Engineer: The site on this unannotated bacterial protein is mostly acidic and polar, with little exposed hydrocarbon. How does an antibody Fv grip a surface that water already suits so well?

The target sequence is: MSELDITVKDVSGAQRQEVTVPGNAAALKIIAALVNQMNLPVNSPDNTPMSYKFHHEETGRQIKDEMTLLEAGVSNGDSLRLVPEIVAG

The starting Fv is: VH: DVQLQESGPSLVKPSQTLSLTCSVTGDSVGSGYWSWIRKFPGNRLEYMGYVFSSGNTYYNPSLKSRISITRDTSKNQYYLDLNSVTTEDTATYYCANLRRNYWGQGTLVTVSA VL: DIVLTQSPATLSVTPGNSVSLSCRASQSVLLNLHWYQQKSHESPRLLIKFISTLASGIPSRFSGSGSGTDFTLSINSVETEDFGMYFCQQTVGRLITFGGGTKLEIK

Here is the predicted structure of the unmutated complex.
Amino acid sequence: MSELDITVKDVSGAQRQEVTVPGNAAALKIIAALVNQMNLPVNSPDNTPMSYKFHHEETGRQIKDEMTLLEAGVSNGDSLRLVPEIVAG
Amino acid sequence: DVQLQESGPSLVKPSQTLSLTCSVTGDSVGSGYWSWIRKFPGNRLEYMGYVFSSGNTYYNPSLKSRISITRDTSKNQYYLDLNSVTTEDTATYYCANLRRNYWGQGTLVTVSA
Amino acid sequence: DIVLTQSPATLSVTPGNSVSLSCRASQSVLLNLHWYQQKSHESPRLLIKFISTLASGIPSRFSGSGSGTDFTLSINSVETEDFGMYFCQQTVGRLITFGGGTKLEIK
């Protein structure tokens, strides 16, 4: 099992958590677990739904929800930022 | 600026424990992951392992019964202990943070009777 | 373990000429292929990260290309300070490995 030791940050960088995650799981599943674990808001202050995306600081790329972290080029010691997006609809 | 500096003995006898210290300035060993890498005579590089800020460690399977990597955040240092050395452990040892591209200068350790 | 095989072992070149150094992986390393230079008595210096991204402060005569298992470091118009060892490195998973190196030397 390919595990990764990474740093996860909120959008501001003020919250940081260093976690071990499976590198072969889809990013969406890992994001969902982290949003819950870090108790991140799932609605904006106006009650509009939000989702989160990983931004991989080392490559400068956003990770597609269906990709694994390994497929996206994430390595041990890397930083992922959880960036909220407003969900339309 | 971030600096990493290896320190420790340059000569170790077979069967002894090789102990090295990496002193870090300009960044905290309590954040990120911190590695040891060695270069053998003949220019072969070997990744030895890391300690992560969570306290998790990973060791190269070829070394895992002999290696320990630890840290002391109050001194901002991390350490390598390699047990039961042989002449095949003669190498230049580097401390490094690979993701942030920090390398120490390297220290040559010779294992000889 | 992912094995990285570099070729040639030694490459002799006259300054001003261009060269390419090969790194072949035993299995796909996705984006996680990096290149280092190491001169005598110095620490490794990161040149290229993630196949083709130039590291900070590295001259544009260095470039990287490839995908999957086959990767190339190119040096356009080699300068005298470029002589030394070149290593590829993969960072897939926990066990990091390096290629055996290519020595770039003056012809």

Analyst: It has to replace that water with well-placed charges and hydrogen bonds. All structures and binding outcomes here are predictions from modeled complexes, not measurements. Numbering runs sequentially along each chain; binder residues are marked VH or VL, and unmarked ones are the target's.

The target presents Glu3, Asp5 and Glu18 on strands, Leu70 and Glu71 on a helix, and a loop from Gly73 to Asp78. Initially VH covers Asp5, Glu18 and the loop's end, while VL covers the helix, the loop's beginning and Glu3.

Engineer: Take that Fv as the working design. How do you classify VL Thr91 to Ile with VL Arg94 to Phe?

Analyst: Affinity-reducing, by prediction. In CDR-L3, VL Thr91 hydrogen-bonds to Ser75, and VL Arg94 forms salt bridges with Glu3 and Asp5. Hydrophobic side chains can supply neither interaction, which may be why the variant finds no reliable placement. The edits' separate costs are unknown.

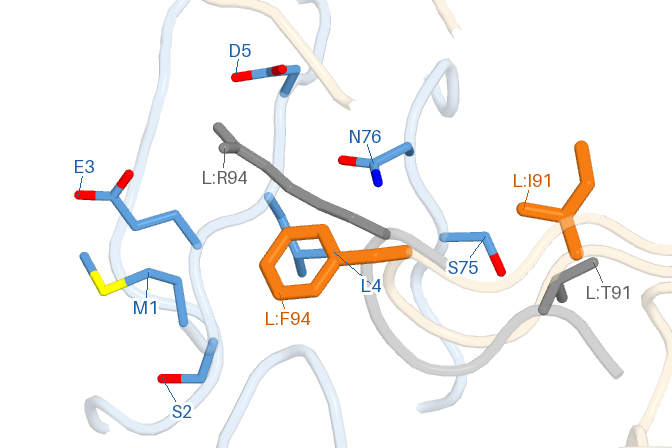
VL Thr91 to Ile and VL Arg94 to Phe near Glu3, Asp5 and Ser75, with old side chains gray, new ones orange and target residues blue. Each close-up shows one of several predicted models, with close polar atoms joined by dashes; the discussion ignores those that don't recur across predictions.

Engineer: Is VH Ser54 to Ala tolerated without loss of affinity?

Analyst: No, predicted affinity falls. This CDR-H2 serine only grazes Glu18, yet with alanine the complex becomes uncertain. So faint a contact hardly explains the loss, though a polar group may suit the neighboring carboxylate.

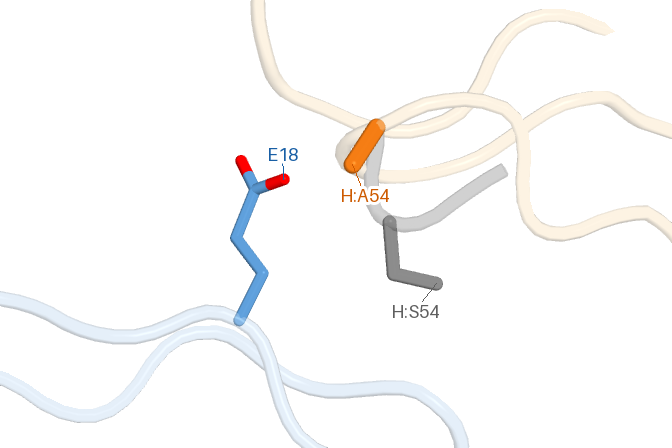
VH Ser54 to Ala beside Glu18.

Engineer: What is your verdict on VH Ser31 to Gln: help, hindrance or neither?

Analyst: Neither, in the model. The CDR-H1 serine hydrogen-bonds to Arg16, whereas glutamine just brushes it, so that bond seems dispensable. The working design keeps serine.

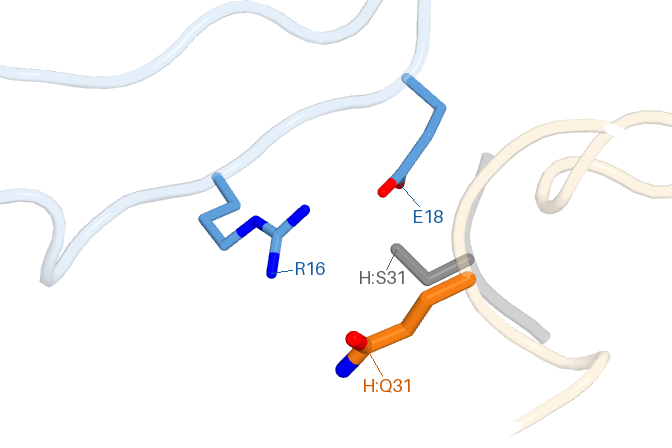
VH Ser31 to Gln near Arg16 and Glu18.

Engineer: Does VH Arg99 to Gly enhance affinity, reduce it or leave it alone?

Analyst: It reduces predicted affinity. The CDR-H3 arginine lies against Gly77 and pairs with Asp78. Glycine removes both reach and charge, probably leaving that acid without a partner, and no dependable binding mode emerges.

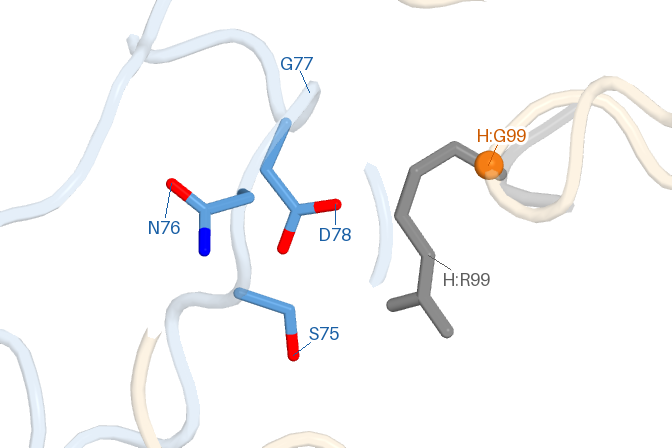
VH Arg99 to Gly by the loop from Ser75 to Asp78.

Engineer: Can the Fv tolerate VL Leu30 to Ser with VL Arg94 to Thr?

Analyst: No, binding is expected to weaken. VL Leu30 in CDR-L1 rests against Leu70, a scarce hydrophobic foothold, and VL Arg94 pairs with Glu3 and Asp5. Small polar replacements offer neither the greasy surface nor the charge. The placement is unresolved, and either edit could be responsible.

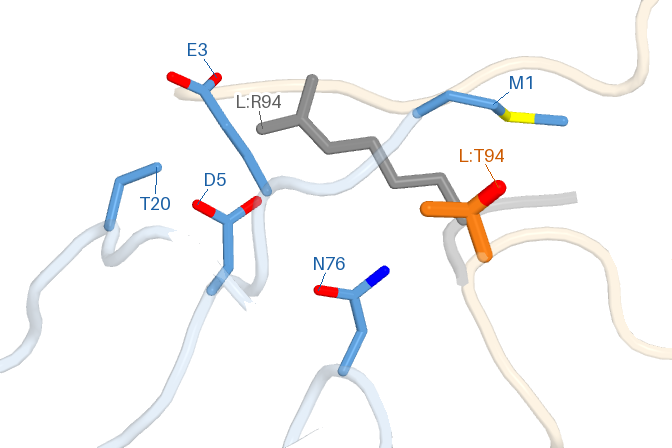
VL Arg94 to Thr near Glu3 and Asp5.

Engineer: Is VL Asn32 to His a help, a hindrance or neither?

Analyst: A large predicted help, and this becomes the working design. The CDR-L1 asparagine touches Gly73 and hydrogen-bonds to Ser75. Histidine keeps the Gly73 contact, settles against Leu70 and hydrogen-bonds to its backbone. I infer that a flat ring with polar nitrogens suits a spot offering both hydrocarbon and exposed backbone.

VH adjusts too. VH Ser54 gains hydrogen bonds to Glu18, while VH Asn56 loses its bonds to Asp5 and Thr20, and VH Tyr50 lies less closely against Asp5.

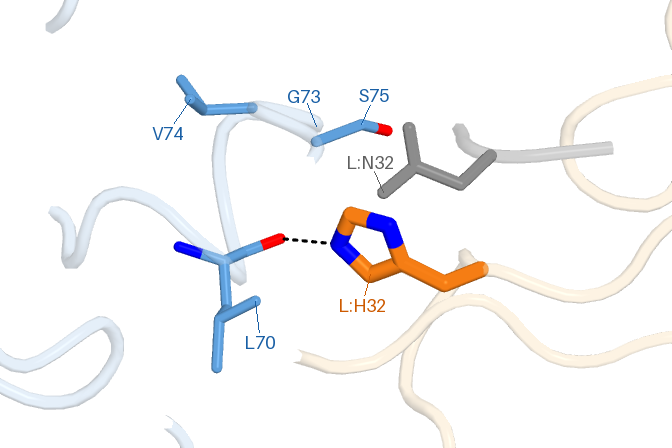
VL Asn32 to His beside Leu70, Gly73 and Ser75.

Engineer: How would you class VH Phe52 to His?

Analyst: As lowering predicted affinity. The CDR-H2 phenylalanine spreads across Asp5, Ile6, Glu18 and Gly77, while histidine only skims Glu18. VH Ser53 also loses its Glu18 bond, and VH Tyr33 and VH Tyr50 loosen against Asn76. New polar contacts from VH Arg99 do not compensate. The larger, less polar ring apparently fills this space better.

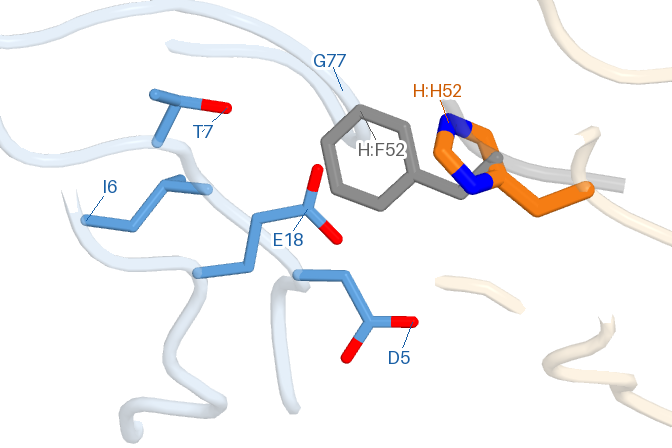
VH Phe52 to His near Asp5, Ile6, Glu18 and Gly77.

Engineer: Does affinity survive VL His32 to Val?

Analyst: No, the predicted loss is large. Valine cannot make histidine's side-chain hydrogen bond to the Leu70 backbone. The Fv adopts a different pose, with the valine against Thr20 and Val21, suggesting that this position helps set the whole orientation.

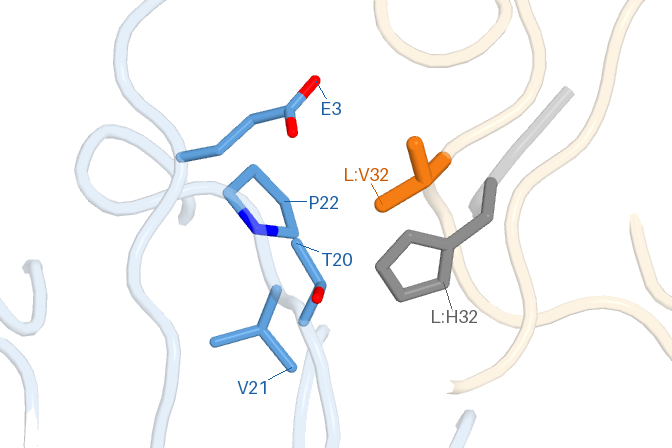
VL His32 to Val near Thr20 and Val21, with the old binder laid onto the new pose.

Engineer: And your verdict on VL His32 to Pro?

Analyst: A severe hindrance, by prediction, with no trustworthy pose. Proline gives up the imidazole that meets Leu70 and Gly73, cannot donate a hydrogen bond, and may also distort CDR-L1.

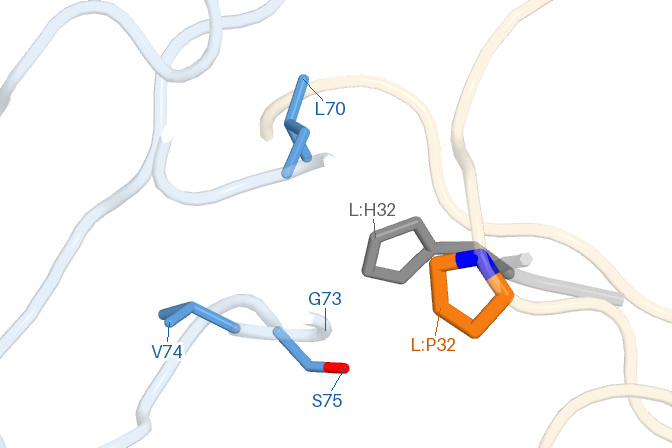
VL His32 to Pro near Leu70, Gly73 and Ser75, with the variant laid onto the earlier design's pose.

Engineer: Which class fits VH Tyr50 to Arg with VL Leu31 to Thr?

Analyst: Strongly affinity-reducing, as modeled. VH Tyr50 in CDR-H2 hydrogen-bonds to Asp5 and Asn76 and leans on the latter; VL Leu31 in CDR-L1 covers Gly73. The variant has no convincing placement. Arginine might look suited to an acidic site, but it may not reproduce a rigid ring's positioning, and threonine offers less covering surface. I cannot separate their effects.

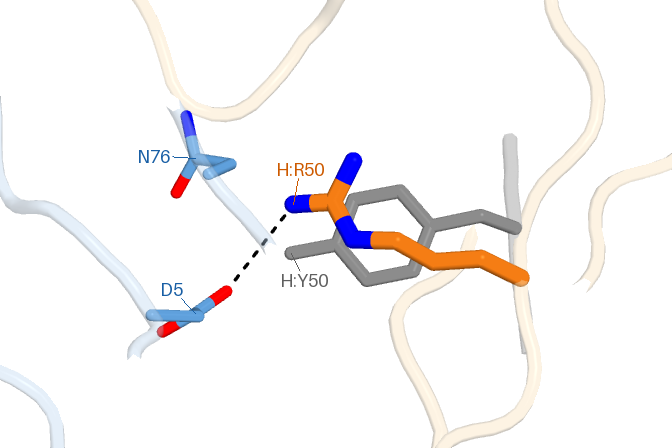
VH Tyr50 to Arg near Asp5 and Asn76.

Engineer: Is VH Tyr33 to Phe tolerated alongside VL Arg94 to Gln?

Analyst: No, computed affinity drops and the pose shifts. In CDR-H1, VH Tyr33 now hydrogen-bonds to the Asp5 backbone and touches Asn76 and Gly77; phenylalanine touches Asp5 and Gly77 without that bond. Glutamine trades the salt bridges to Glu3 and Asp5 for a bond to the Glu3 backbone. Hydrogen bonding to Glu18 also passes from VH Ser54 to VH Ser31 and VH Gly32. Lost charge is a plausible cause, but it is not isolated.

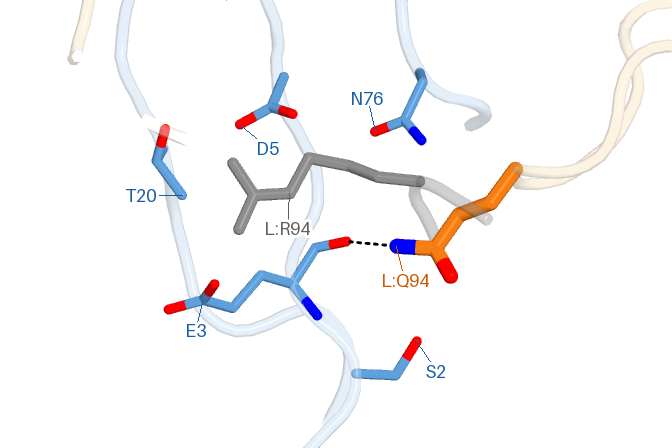
VL Arg94 to Gln near Glu3 and Asp5.

Engineer: Do VL Leu31 to Tyr and VL Val92 to Leu together help or hinder?

Analyst: They hinder predicted binding. Tyrosine leaves Gly73 and scarcely reaches Glu71, while position 92 in CDR-L3 touches Leu70 with either side chain. The extra bulk seems to buy nothing, and uncovering Gly73 may account for the cost.

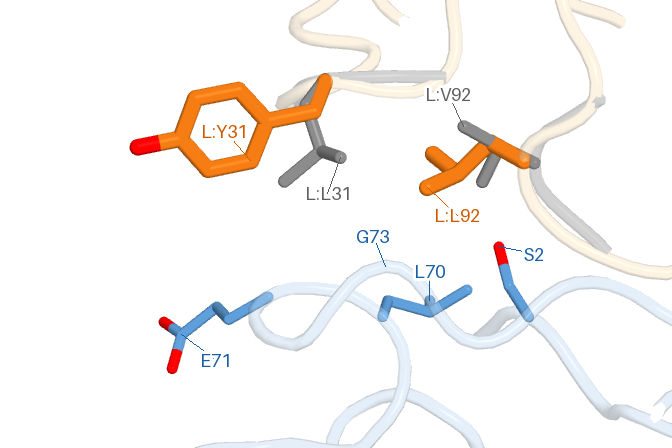
VL Leu31 to Tyr and VL Val92 to Leu near Leu70, Glu71 and Gly73.

Engineer: How do you classify VH Tyr33 to Leu with VH Arg99 to Lys?

Analyst: Affinity-enhancing in the prediction, so both edits enter the working design. Leucine keeps contact with Asn76 but gives up Gly77 and the Asp5 backbone bond. Where arginine touches Glu58 and Ser75 and pairs only with Asp78, lysine forms salt bridges with both Glu58 and Asp78 and hydrogen-bonds to the Gly77 backbone. VL Arg94 also gains a backbone bond with Glu3. The compact ammonium group may fit better between the acids, though the credit belongs to the pair of edits.

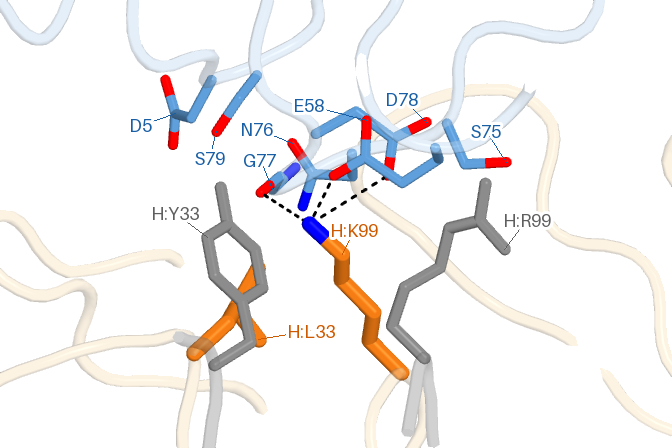
VH Tyr33 to Leu and VH Arg99 to Lys near Glu58, Asn76, Gly77 and Asp78.

Engineer: Is VH Ser54 to Asn with VL Leu31 to Ile tolerated?

Analyst: Yes, with predicted affinity about unchanged. Asparagine stays against Glu18 without serine's hydrogen bonds, and isoleucine still covers Gly73. Given the earlier alanine result, polarity at VH position 54 may matter more than those particular bonds. Neither edit is kept.

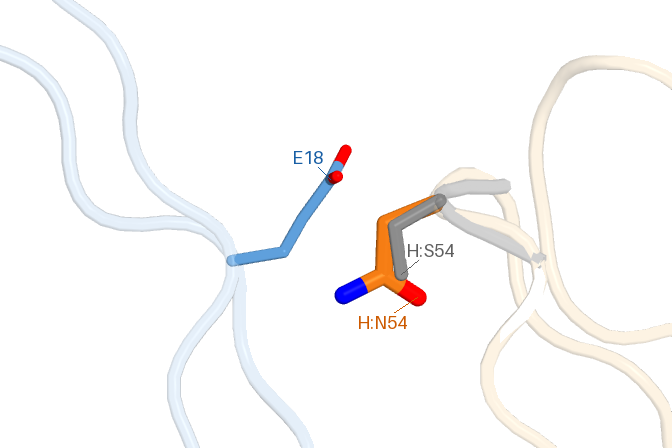
VH Ser54 to Asn beside Glu18.

Engineer: What is the verdict on VL Leu31 to Ile alone?

Analyst: Neither help nor hindrance, as computed. Both isomers lie against Gly73, where the absence of a side chain presumably lets a medium aliphatic group approach the backbone. Leucine stays.

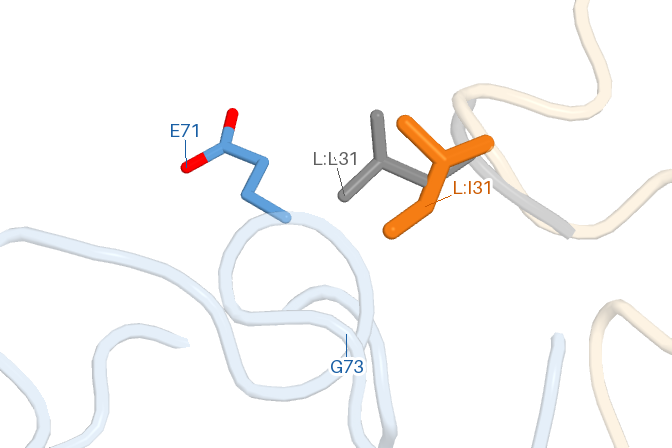
VL Leu31 to Ile near Glu71 and Gly73.

Engineer: Where do you place VH Ser54 to Asn with VH Arg100 to Asp?

Analyst: Neutral, by prediction. Asparagine again touches Glu18, and position 100 in CDR-H3 has no lasting target contact with either charge. VH Lys99 loses its Asp78 salt bridge and VL Arg94 its Glu3 backbone bond, while VH Tyr50 gains contact with Asp5. The contacts do not clearly explain why this balances out. The working design stands.

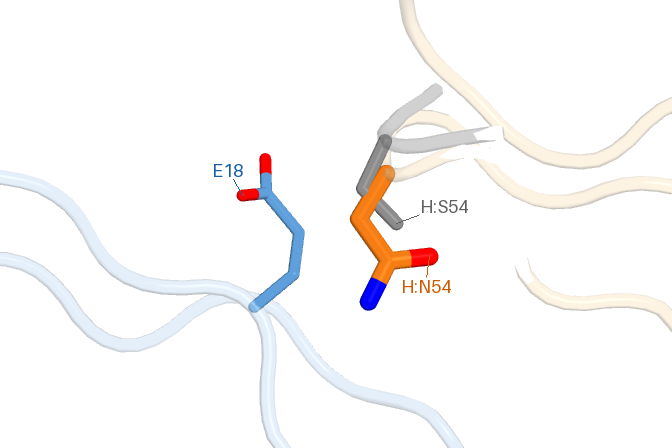
VH Ser54 to Asn next to Glu18.

Engineer: Can VL Ile96 to Thr be made without losing affinity?

Analyst: Yes, modeled affinity holds about level. Neither side chain at this CDR-L3 position consistently reaches the target, which probably explains the indifference, although VL Arg94 moves closer against Asp5. The edit is not adopted.

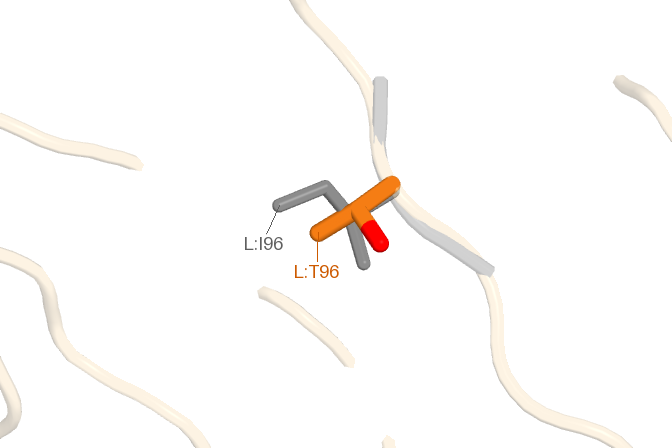
VL Ile96 to Thr, with no target residue close enough to draw.

Engineer: Would VH Tyr50 to Gln with VL His32 to Ala help or hinder?

Analyst: It is predicted to hinder greatly, leaving no credible pose. VH Tyr50 links Asp5 and Asn76, while VL His32 spans Leu70 and Gly73 and, in this working design, also bonds to Ser75. Both rings disappear. The other replacements of VL His32 suggest alanine could suffice for the damage, but glutamine's share is unknown.

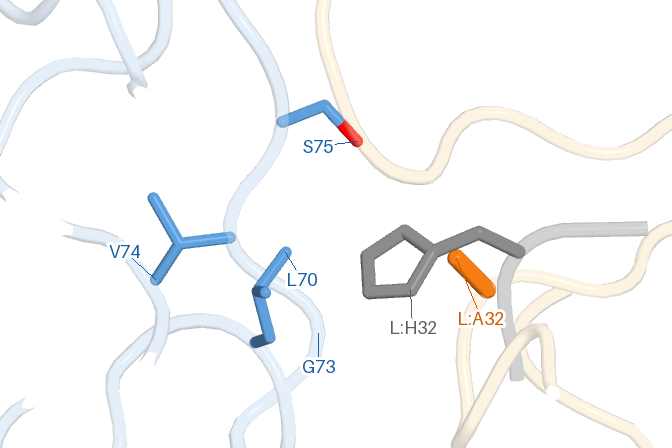
VL His32 to Ala near Leu70, Gly73 and Ser75.

Engineer: Which design is best overall?

Analyst: The one carrying VL Asn32 to His, VH Tyr33 to Leu and VH Arg99 to Lys. It is predicted to bind far better than the starting Fv, with a confidently modeled interface.

Its sequence is: VH: DVQLQESGPSLVKPSQTLSLTCSVTGDSVGSGLWSWIRKFPGNRLEYMGYVFSSGNTYYNPSLKSRISITRDTSKNQYYLDLNSVTTEDTATYYCANLKRNYWGQGTLVTVSA VL: DIVLTQSPATLSVTPGNSVSLSCRASQSVLLHLHWYQQKSHESPRLLIKFISTLASGIPSRFSGSGSGTDFTLSINSVETEDFGMYFCQQTVGRLITFGGGTKLEIK

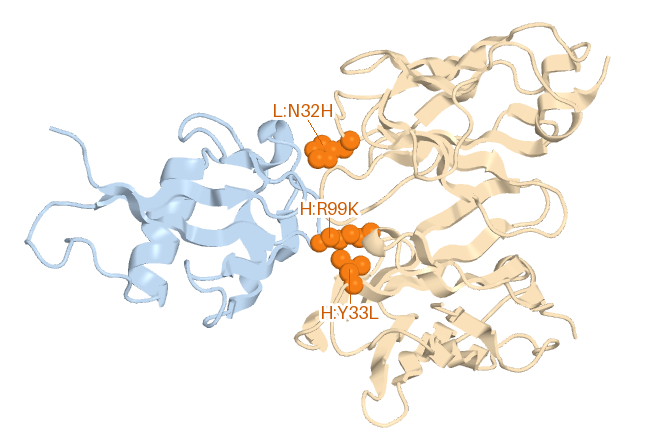
The final complex, with the target pale blue, the binder pale orange and side chains that differ from the start as orange spheres.

Engineer: So what does this target want from a binder?

Analyst: The predictions most clearly favor histidine at VL 32, combining ring contact and hydrogen bonding around Leu70, Gly73 and Ser75. They also favor phenylalanine at VH 52 across the strands, a small polar residue at VH 54 beside Glu18, and a positive charge at VH 99, best as lysine between Glu58 and Asp78 with leucine at VH 33.

Largely on evidence from paired edits, they favor keeping VL Arg94 against Glu3 and Asp5, VH Tyr50 between Asp5 and Asn76, and medium aliphatic side chains at VL 30 and 31 over Leu70 and Gly73. VH 31, VH 100 and VL 96 look more permissive. They argue against removing the charges that face the acids, shrinking the interface rings at VH 50, VH 52 and VL 32, or adding bulk over Gly73 at VL 31.